Client: The target is a protein of the nuclear transport factor 2 family, or possibly one domain of it. Its sequence is: MDRASQAVRPAADLVRSYYQRVDAGDVDGVLDLFDPEAVYRRPGYEPMRGRDALNAFYRSERVIEHGTHTVVTVTEQLPRVAVSGEFTGTLRSGKQVSLEFADFFTVGTDGRFSHRETYFYSPLV
My starting design is a 91-residue minibinder: SAEDLISEEALENLLRMGKRFREQLSSGSSGNESDILKFQRQMAKMILRQISAESKDGGGNDRKAYRKILKKILPEMSDEDADEVLDEHFQ
What is the site like?

Consultant: It is a face of beta strands and neighbouring loops, against which the binder lays two helices. Target Ala82, Ala102, Phe104, Tyr119 and Tyr121 offer nonpolar surface, with charged Arg41, Arg80, Glu100 and Glu117 nearby. Every structure and binding change here is computed, and none is measured. Each mutant is compared with the working design, the best so far.

Client: Good or bad for binding: M46K + R49M?

Consultant: Very bad, as predicted. In the binder's second helix, Met46 lies against target Glu100, Phe101, Phe120 and Tyr121, while Arg49 forms a salt bridge with Glu100. The mutant has no reliable pose. Putting a charge among aromatic residues and removing the bridge could both hurt.

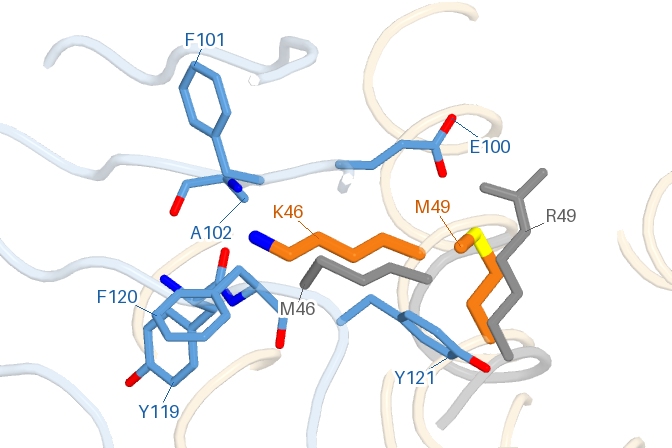
M46K + R49M overlaid on the earlier pose near target Glu100 and Tyr121, with old side chains gray, new ones orange and target residues blue. Dashes in these pictures mark polar contacts in a single prediction; the text goes by what most predictions agree on, which may be fewer bonds.

Client: Would N13Q + F21L change how it binds?

Consultant: Yes, it is predicted to bind far more weakly. In the first helix, Gln13 reaches target Pro43 better than Asn13 does, but Leu21 only grazes target Phe104, which Phe21 rests on. I suspect the lost aromatic contact, though the substitutions come together.

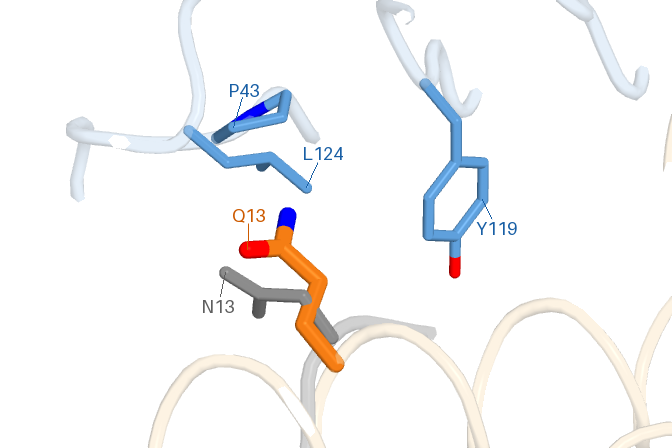
N13Q beside target Pro43, Tyr119 and Leu124.

Client: Is it a worse binder after I36K + F39A?

Consultant: Yes, much worse in the prediction. Binder Phe39 covers target Thr75, Ala82, Val83, Ser84, Ala102 and Phe104, and alanine is too short to do that. Binder Lys36 also loosens the contact Ile36 makes with target Gln77. The second helix probably loses an anchor.

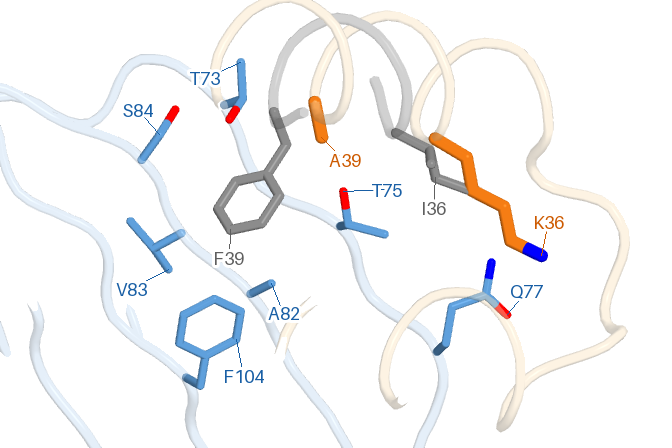
F39A and I36K near target Thr75, Gln77, Ala82 and Phe104.

Client: Any binding penalty from N13W + I36L?

Consultant: None is predicted, and no bonus either. Binder Trp13 spreads over target Arg41, Arg42, Pro43 and Tyr119, where Asn13 makes little contact. Binder Leu36 keeps target Gln77 and adds Thr75. The extra contacts bring no evident gain, so the starting sequence remains the working design.

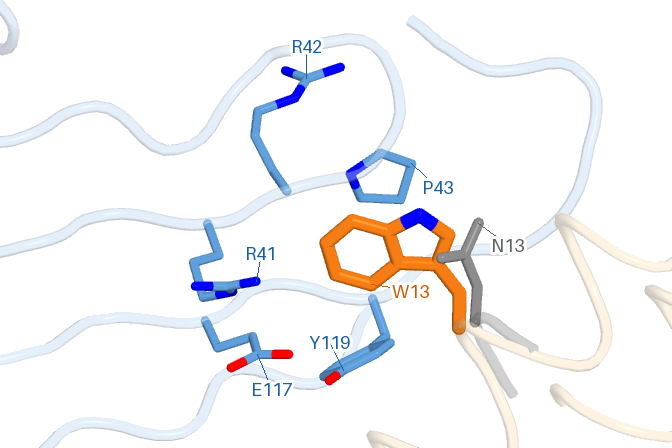
N13W beside target Arg41, Arg42, Pro43 and Tyr119.

Client: Is K38R + Q42H good or bad?

Consultant: Good, by the prediction, and both carry forward. Binder Gln42 only leans on target Ser84. His42 also reaches target Gly85 and Glu100 and hydrogen-bonds to the backbone of Gly85 and Phe101. Binder Arg38 touches target Thr73 less than lysine does, so the likelier source is histidine, whose ring can both pack and hydrogen-bond.

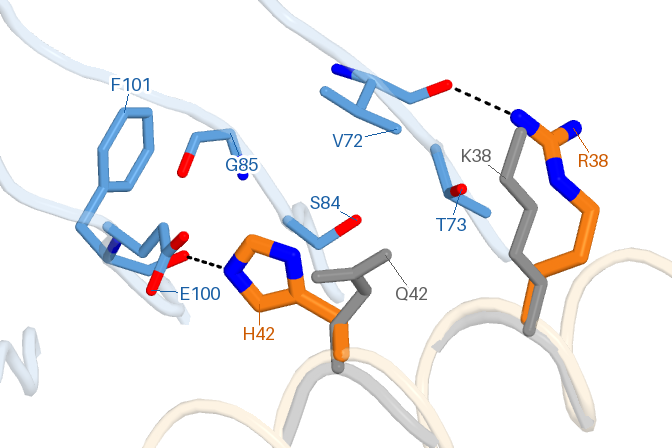
Q42H and K38R near target Thr73, Ser84, Gly85 and Phe101.

Client: Would M17L + M46F make any difference?

Consultant: Yes, predicted binding is far weaker. Binder Leu17 keeps methionine's contacts with target Phe104 and Tyr119 and adds Tyr121. But binder Phe46 meets only target Glu100 and Tyr121, giving up Phe101, Ala102, Tyr119 and Phe120, and binder Phe21 slips off Phe104. A rigid ring may not follow this surface as flexible methionine does.

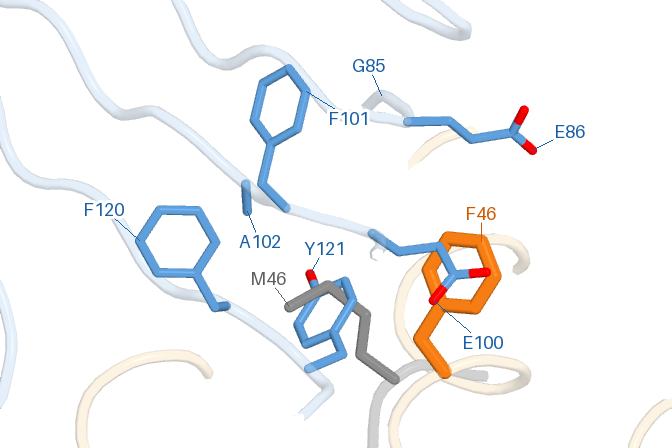
M46F near target Glu100, Phe101, Phe120 and Tyr121.

Client: Does R16W + M43F leave a poorer binder?

Consultant: Yes, a far poorer one is predicted. Binder Arg16 rests on target Tyr119, near the like-charged Arg41, and binder Met43 just brushes target Ala102 and Phe104. Two bulky rings might crowd the interface, but no dependable pose emerges to show the cause.

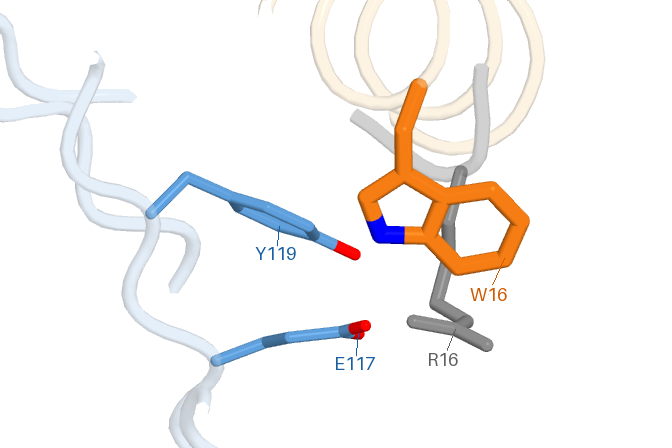
R16W beside target Glu117 and Tyr119.

Client: Is there a cost to E23K + Q50E?

Consultant: Yes, a heavy predicted cost. Binder Glu23 lies at the edge of contact with target Arg80, and binder Gln50 sits against target Tyr121. Lysine could repel Arg80, and glutamate would put a charge against the ring. The mutant's placement is uncertain, so both ideas are conjecture.

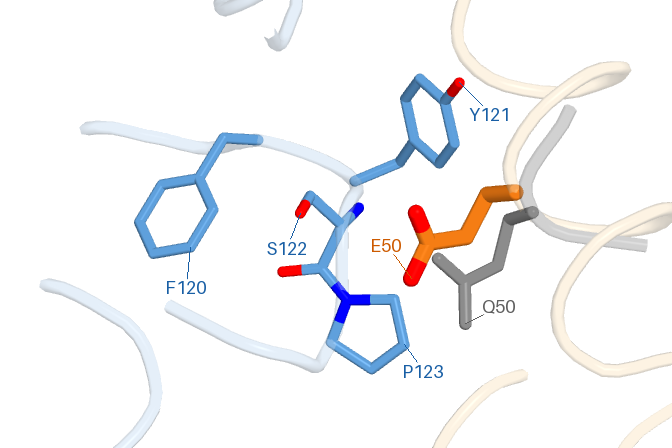
Q50E overlaid on the earlier pose near target Tyr121 and Ser122.

Client: Good or bad: M17K + F39H?

Consultant: Very bad, the prediction says. Binder Met17 and Phe39 both contact target Phe104, one from each helix, and the mutant finds no convincing pose. A charged lysine and a smaller, polar ring probably suit this hydrophobic patch poorly.

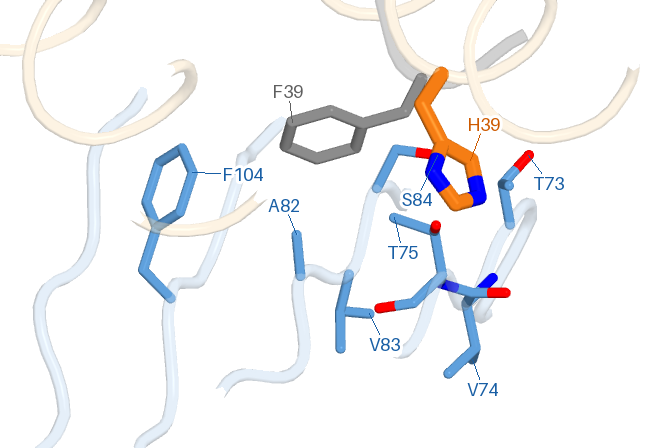
F39H overlaid on the earlier pose near target Ala82, Val83 and Phe104.

Client: Would it bind any differently with F39Q + R49N?

Consultant: Yes, far more weakly in the prediction. Glutamine replaces the binder ring that covers target Ala82 through Ser84, and short, neutral asparagine cannot reproduce binder Arg49's salt bridge to target Glu100. No trustworthy pose remains, and either loss could be responsible.

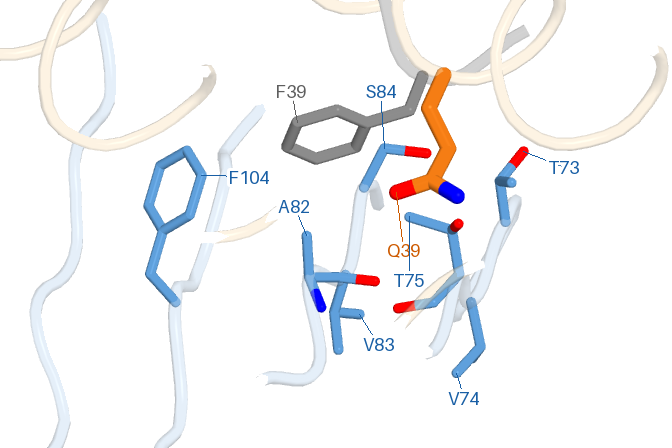
F39Q overlaid on the earlier pose near target Ala82, Ser84 and Phe104.

Client: Is the binder worse after Q24F + S29N?

Consultant: No, it is predicted to bind better, and both join the working design. In the first helix, Gln24 hydrogen-bonds to the backbone of target Thr75 and contacts Gln77, Arg80 and Ala82. Phe24 trades that bond for broader packing that also takes in target Thr75, Glu76, Val81 and Phe104. Binder loop residue 29 only skims target Gln77 either way, although the backbone of neighbouring Ser30 gains a hydrogen bond to it. The ring filling this patch is the likelier cause.

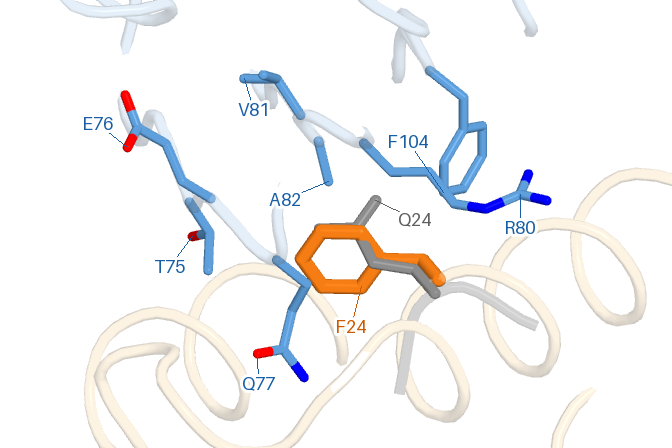
Q24F among target Thr75, Gln77, Arg80, Ala82 and Phe104.

Client: Any penalty from R16K + E23Y?

Consultant: Neither penalty nor bonus is predicted, so the working design stays. Binder Lys16 keeps target Tyr119 and avoids arginine's close approach to target Arg41. Binder Tyr23 exchanges glutamate's salt bridge with target Arg80 for hydrogen bonds and packing. With bonds both gained and lost elsewhere, the changes may simply cancel.

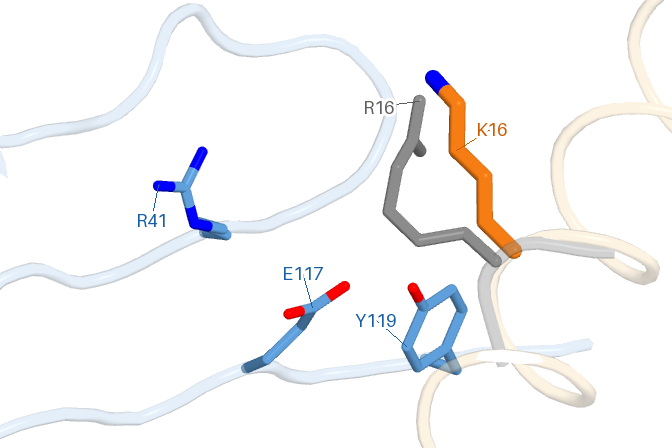
R16K near target Arg41, Glu117 and Tyr119.

Client: Is M17K + L25Q good or bad for binding?

Consultant: Predicted to be very bad. Binder Met17 lies on target Tyr119, and the backbone of binder Leu25 hydrogen-bonds to target Gln77. As before with Lys17, no reliable pose results, which suggests a charge is unwelcome there. Glutamine could keep the backbone bond, but losing leucine might unsettle the binder's own fold.

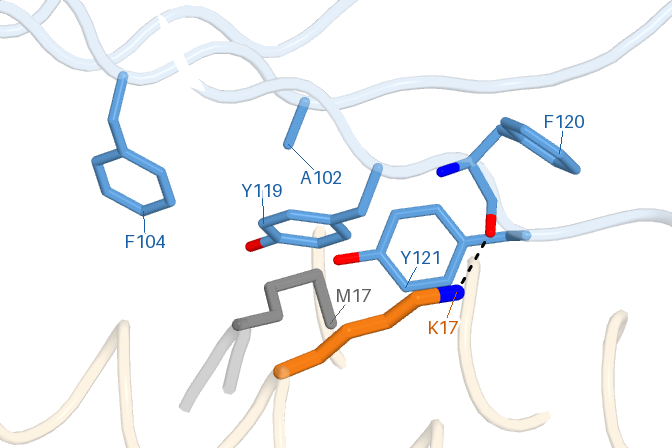
M17K near target Phe104, Tyr119 and Tyr121.

Client: Would F24Y + R49L alter binding?

Consultant: Yes, the prediction is much weaker binding. Tyrosine adds a hydroxyl where binder Phe24 fits among target Thr75, Val81, Ala82 and Phe104, and leucine removes binder Arg49's bridge to target Glu100. The pose is unresolved. Since other uncharged residues at 49 also accompany large losses, I cannot blame the hydroxyl alone.

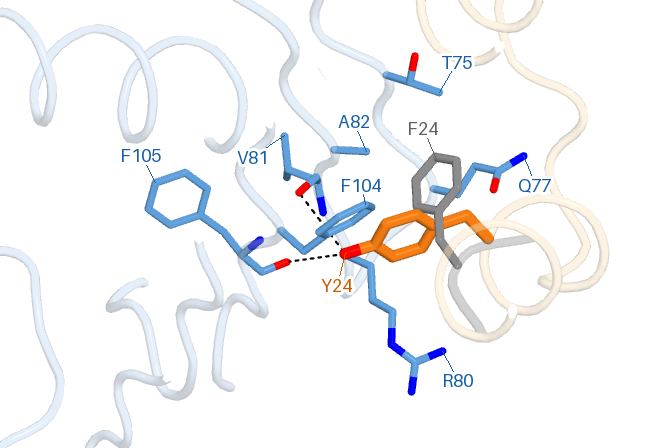
F24Y near target Thr75, Val81, Ala82 and Phe104.

Client: Is it worse with E9S + S30Q?

Consultant: No, predicted binding is about the same, and neither is kept. Binder Glu9 hardly reaches target Leu124, and Ser9 has no lasting contact. Binder residue 30 bonds to target Gln77 through its backbone in both cases, so its side chain probably matters little.

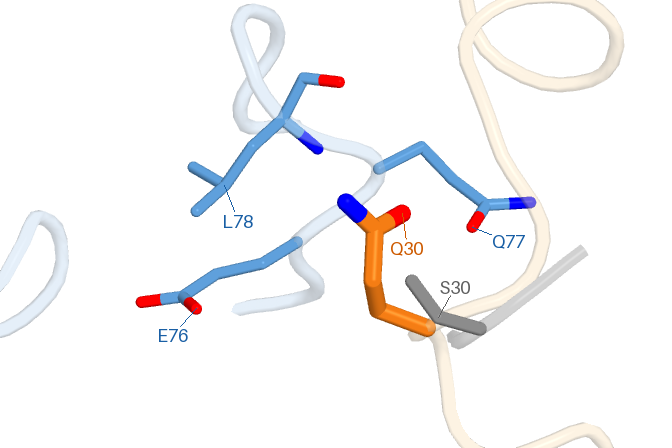
S30Q beside target Glu76, Gln77 and Leu78.

Client: Does F24N + R38K carry a penalty?

Consultant: Yes, a large predicted one. Binder Asn24 hydrogen-bonds to target Arg80, Glu117 and Tyr119, but retains only Phe104 from phenylalanine's broad packing. Binder Leu25, Ser27 and Ile36 lose contacts too, and Lys38 slackens against target Thr73. New polar bonds apparently fail to replace the ring's coverage.

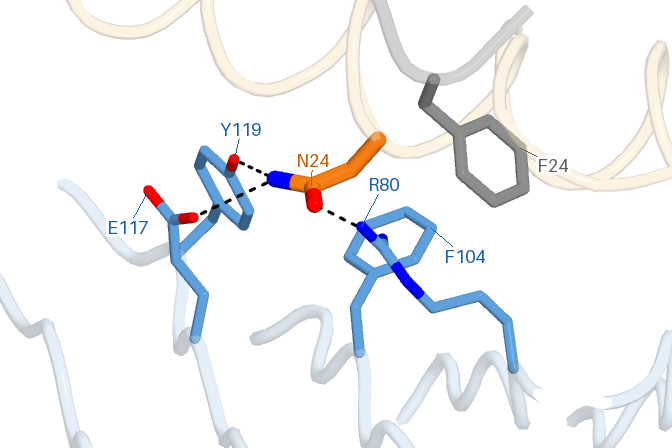
F24N near target Arg80, Phe104, Glu117 and Tyr119, with the earlier binder overlaid on the new pose.

Client: Good or bad: N29K + M46F?

Consultant: Bad, in the prediction. Binder Lys29 merely grazes target Gln77, as asparagine does. Binder Phe46 again touches only target Glu100 and Tyr121, and His42 loses its bond to the backbone of target Phe101. Seeing the same shrunken footprint with a different partner substitution strengthens the case for methionine.

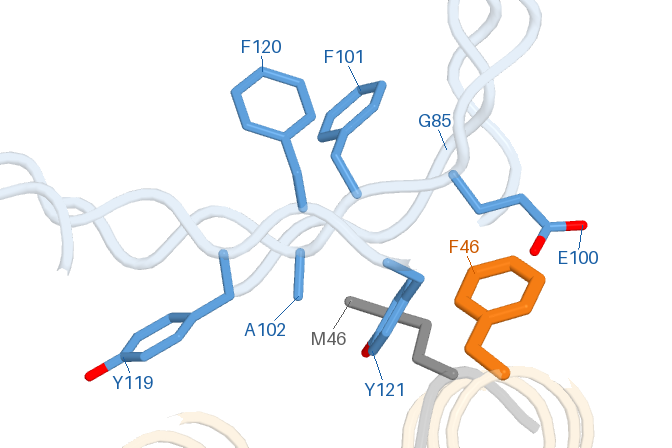
M46F near target Glu100, Phe101, Ala102 and Tyr121.

Client: Would N13R + R49K change its binding?

Consultant: Yes, it is predicted to bind more strongly, and both are kept. Binder Arg13 preserves asparagine's contact with target Pro43 and extends to Leu124. Binder Lys49 retains the salt bridge with target Glu100 and the packing on Tyr121. Arg13's reach may help, but the contacts don't settle which substitution matters.

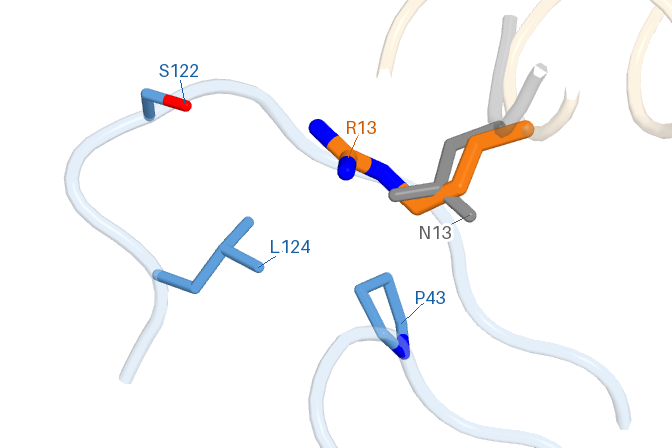
N13R beside target Pro43, Ser122 and Leu124.

Client: Is the binder worse after R16M + F39A?

Consultant: Yes, it is predicted to be worse. Binder Met16 keeps target Tyr119 but drops arginine's packing on Arg41 and salt bridge to Glu117. Binder Ala39 again leaves target Ala82, Val83, Ser84, Ala102 and Phe104 without its ring. New contacts along the first helix do not appear to compensate.

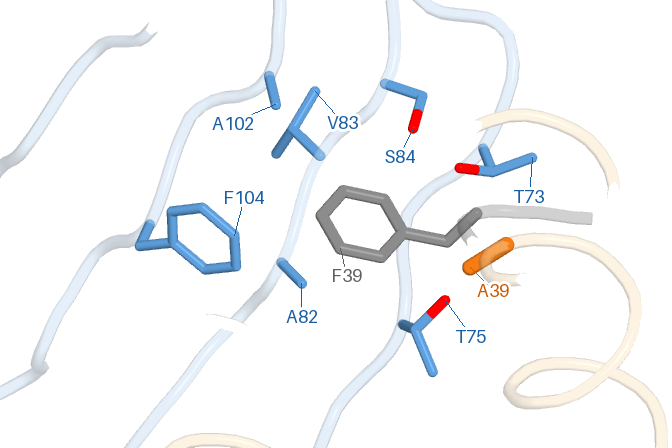
F39A near target Ala82, Ser84, Ala102 and Phe104.

Client: Which design is best overall?

Consultant: The one carrying N13R + Q24F + S29N + K38R + Q42H + R49K. It is predicted to bind far better than the start, and its modelled interface is confident. The sequence is: SAEDLISEEALERLLRMGKRFREFLSSGNSGNESDILRFQRHMAKMILKQISAESKDGGGNDRKAYRKILKKILPEMSDEDADEVLDEHFQ

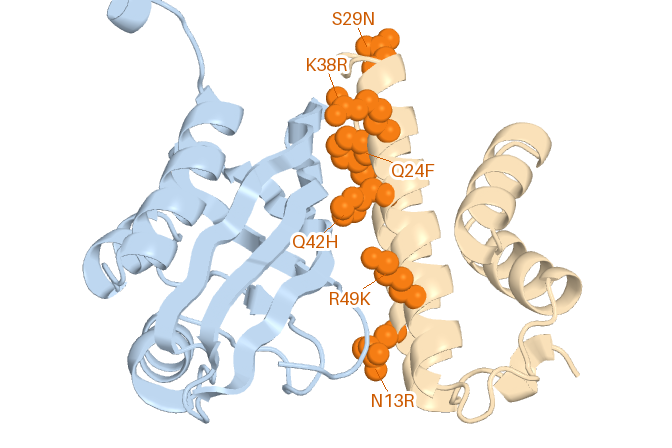
The final complex, with the target pale blue, the binder pale orange and side chains that differ from the start as orange spheres.

Client: So what does this target want from a binder?

Consultant: With the caution that every substitution comes paired, the predictions favor a hydrophobic centre: binder phenylalanines at 21, 24 and 39 around target Phe104, the latter two also covering Ala82. They favor flexible methionine at binder 17, on target Tyr119, and at 46, along target Glu100 to Ala102 and Tyr119 to Tyr121.

Around that centre, they favor binder His42 bonding to the target backbone, a positive residue at 49 facing target Glu100, and Arg13 reaching target Pro43 and Leu124. Binder Arg16 and Arg20 pair with target Glu117, while the loop from 28 to 31 holds target Gln77 through its backbone. Binder positions 9 and 30 look tolerant.

The predictions argue against small or polar replacements for the phenylalanines, lysine at 17 or 46, a rigid ring at 46, and removing the positive charge at 49.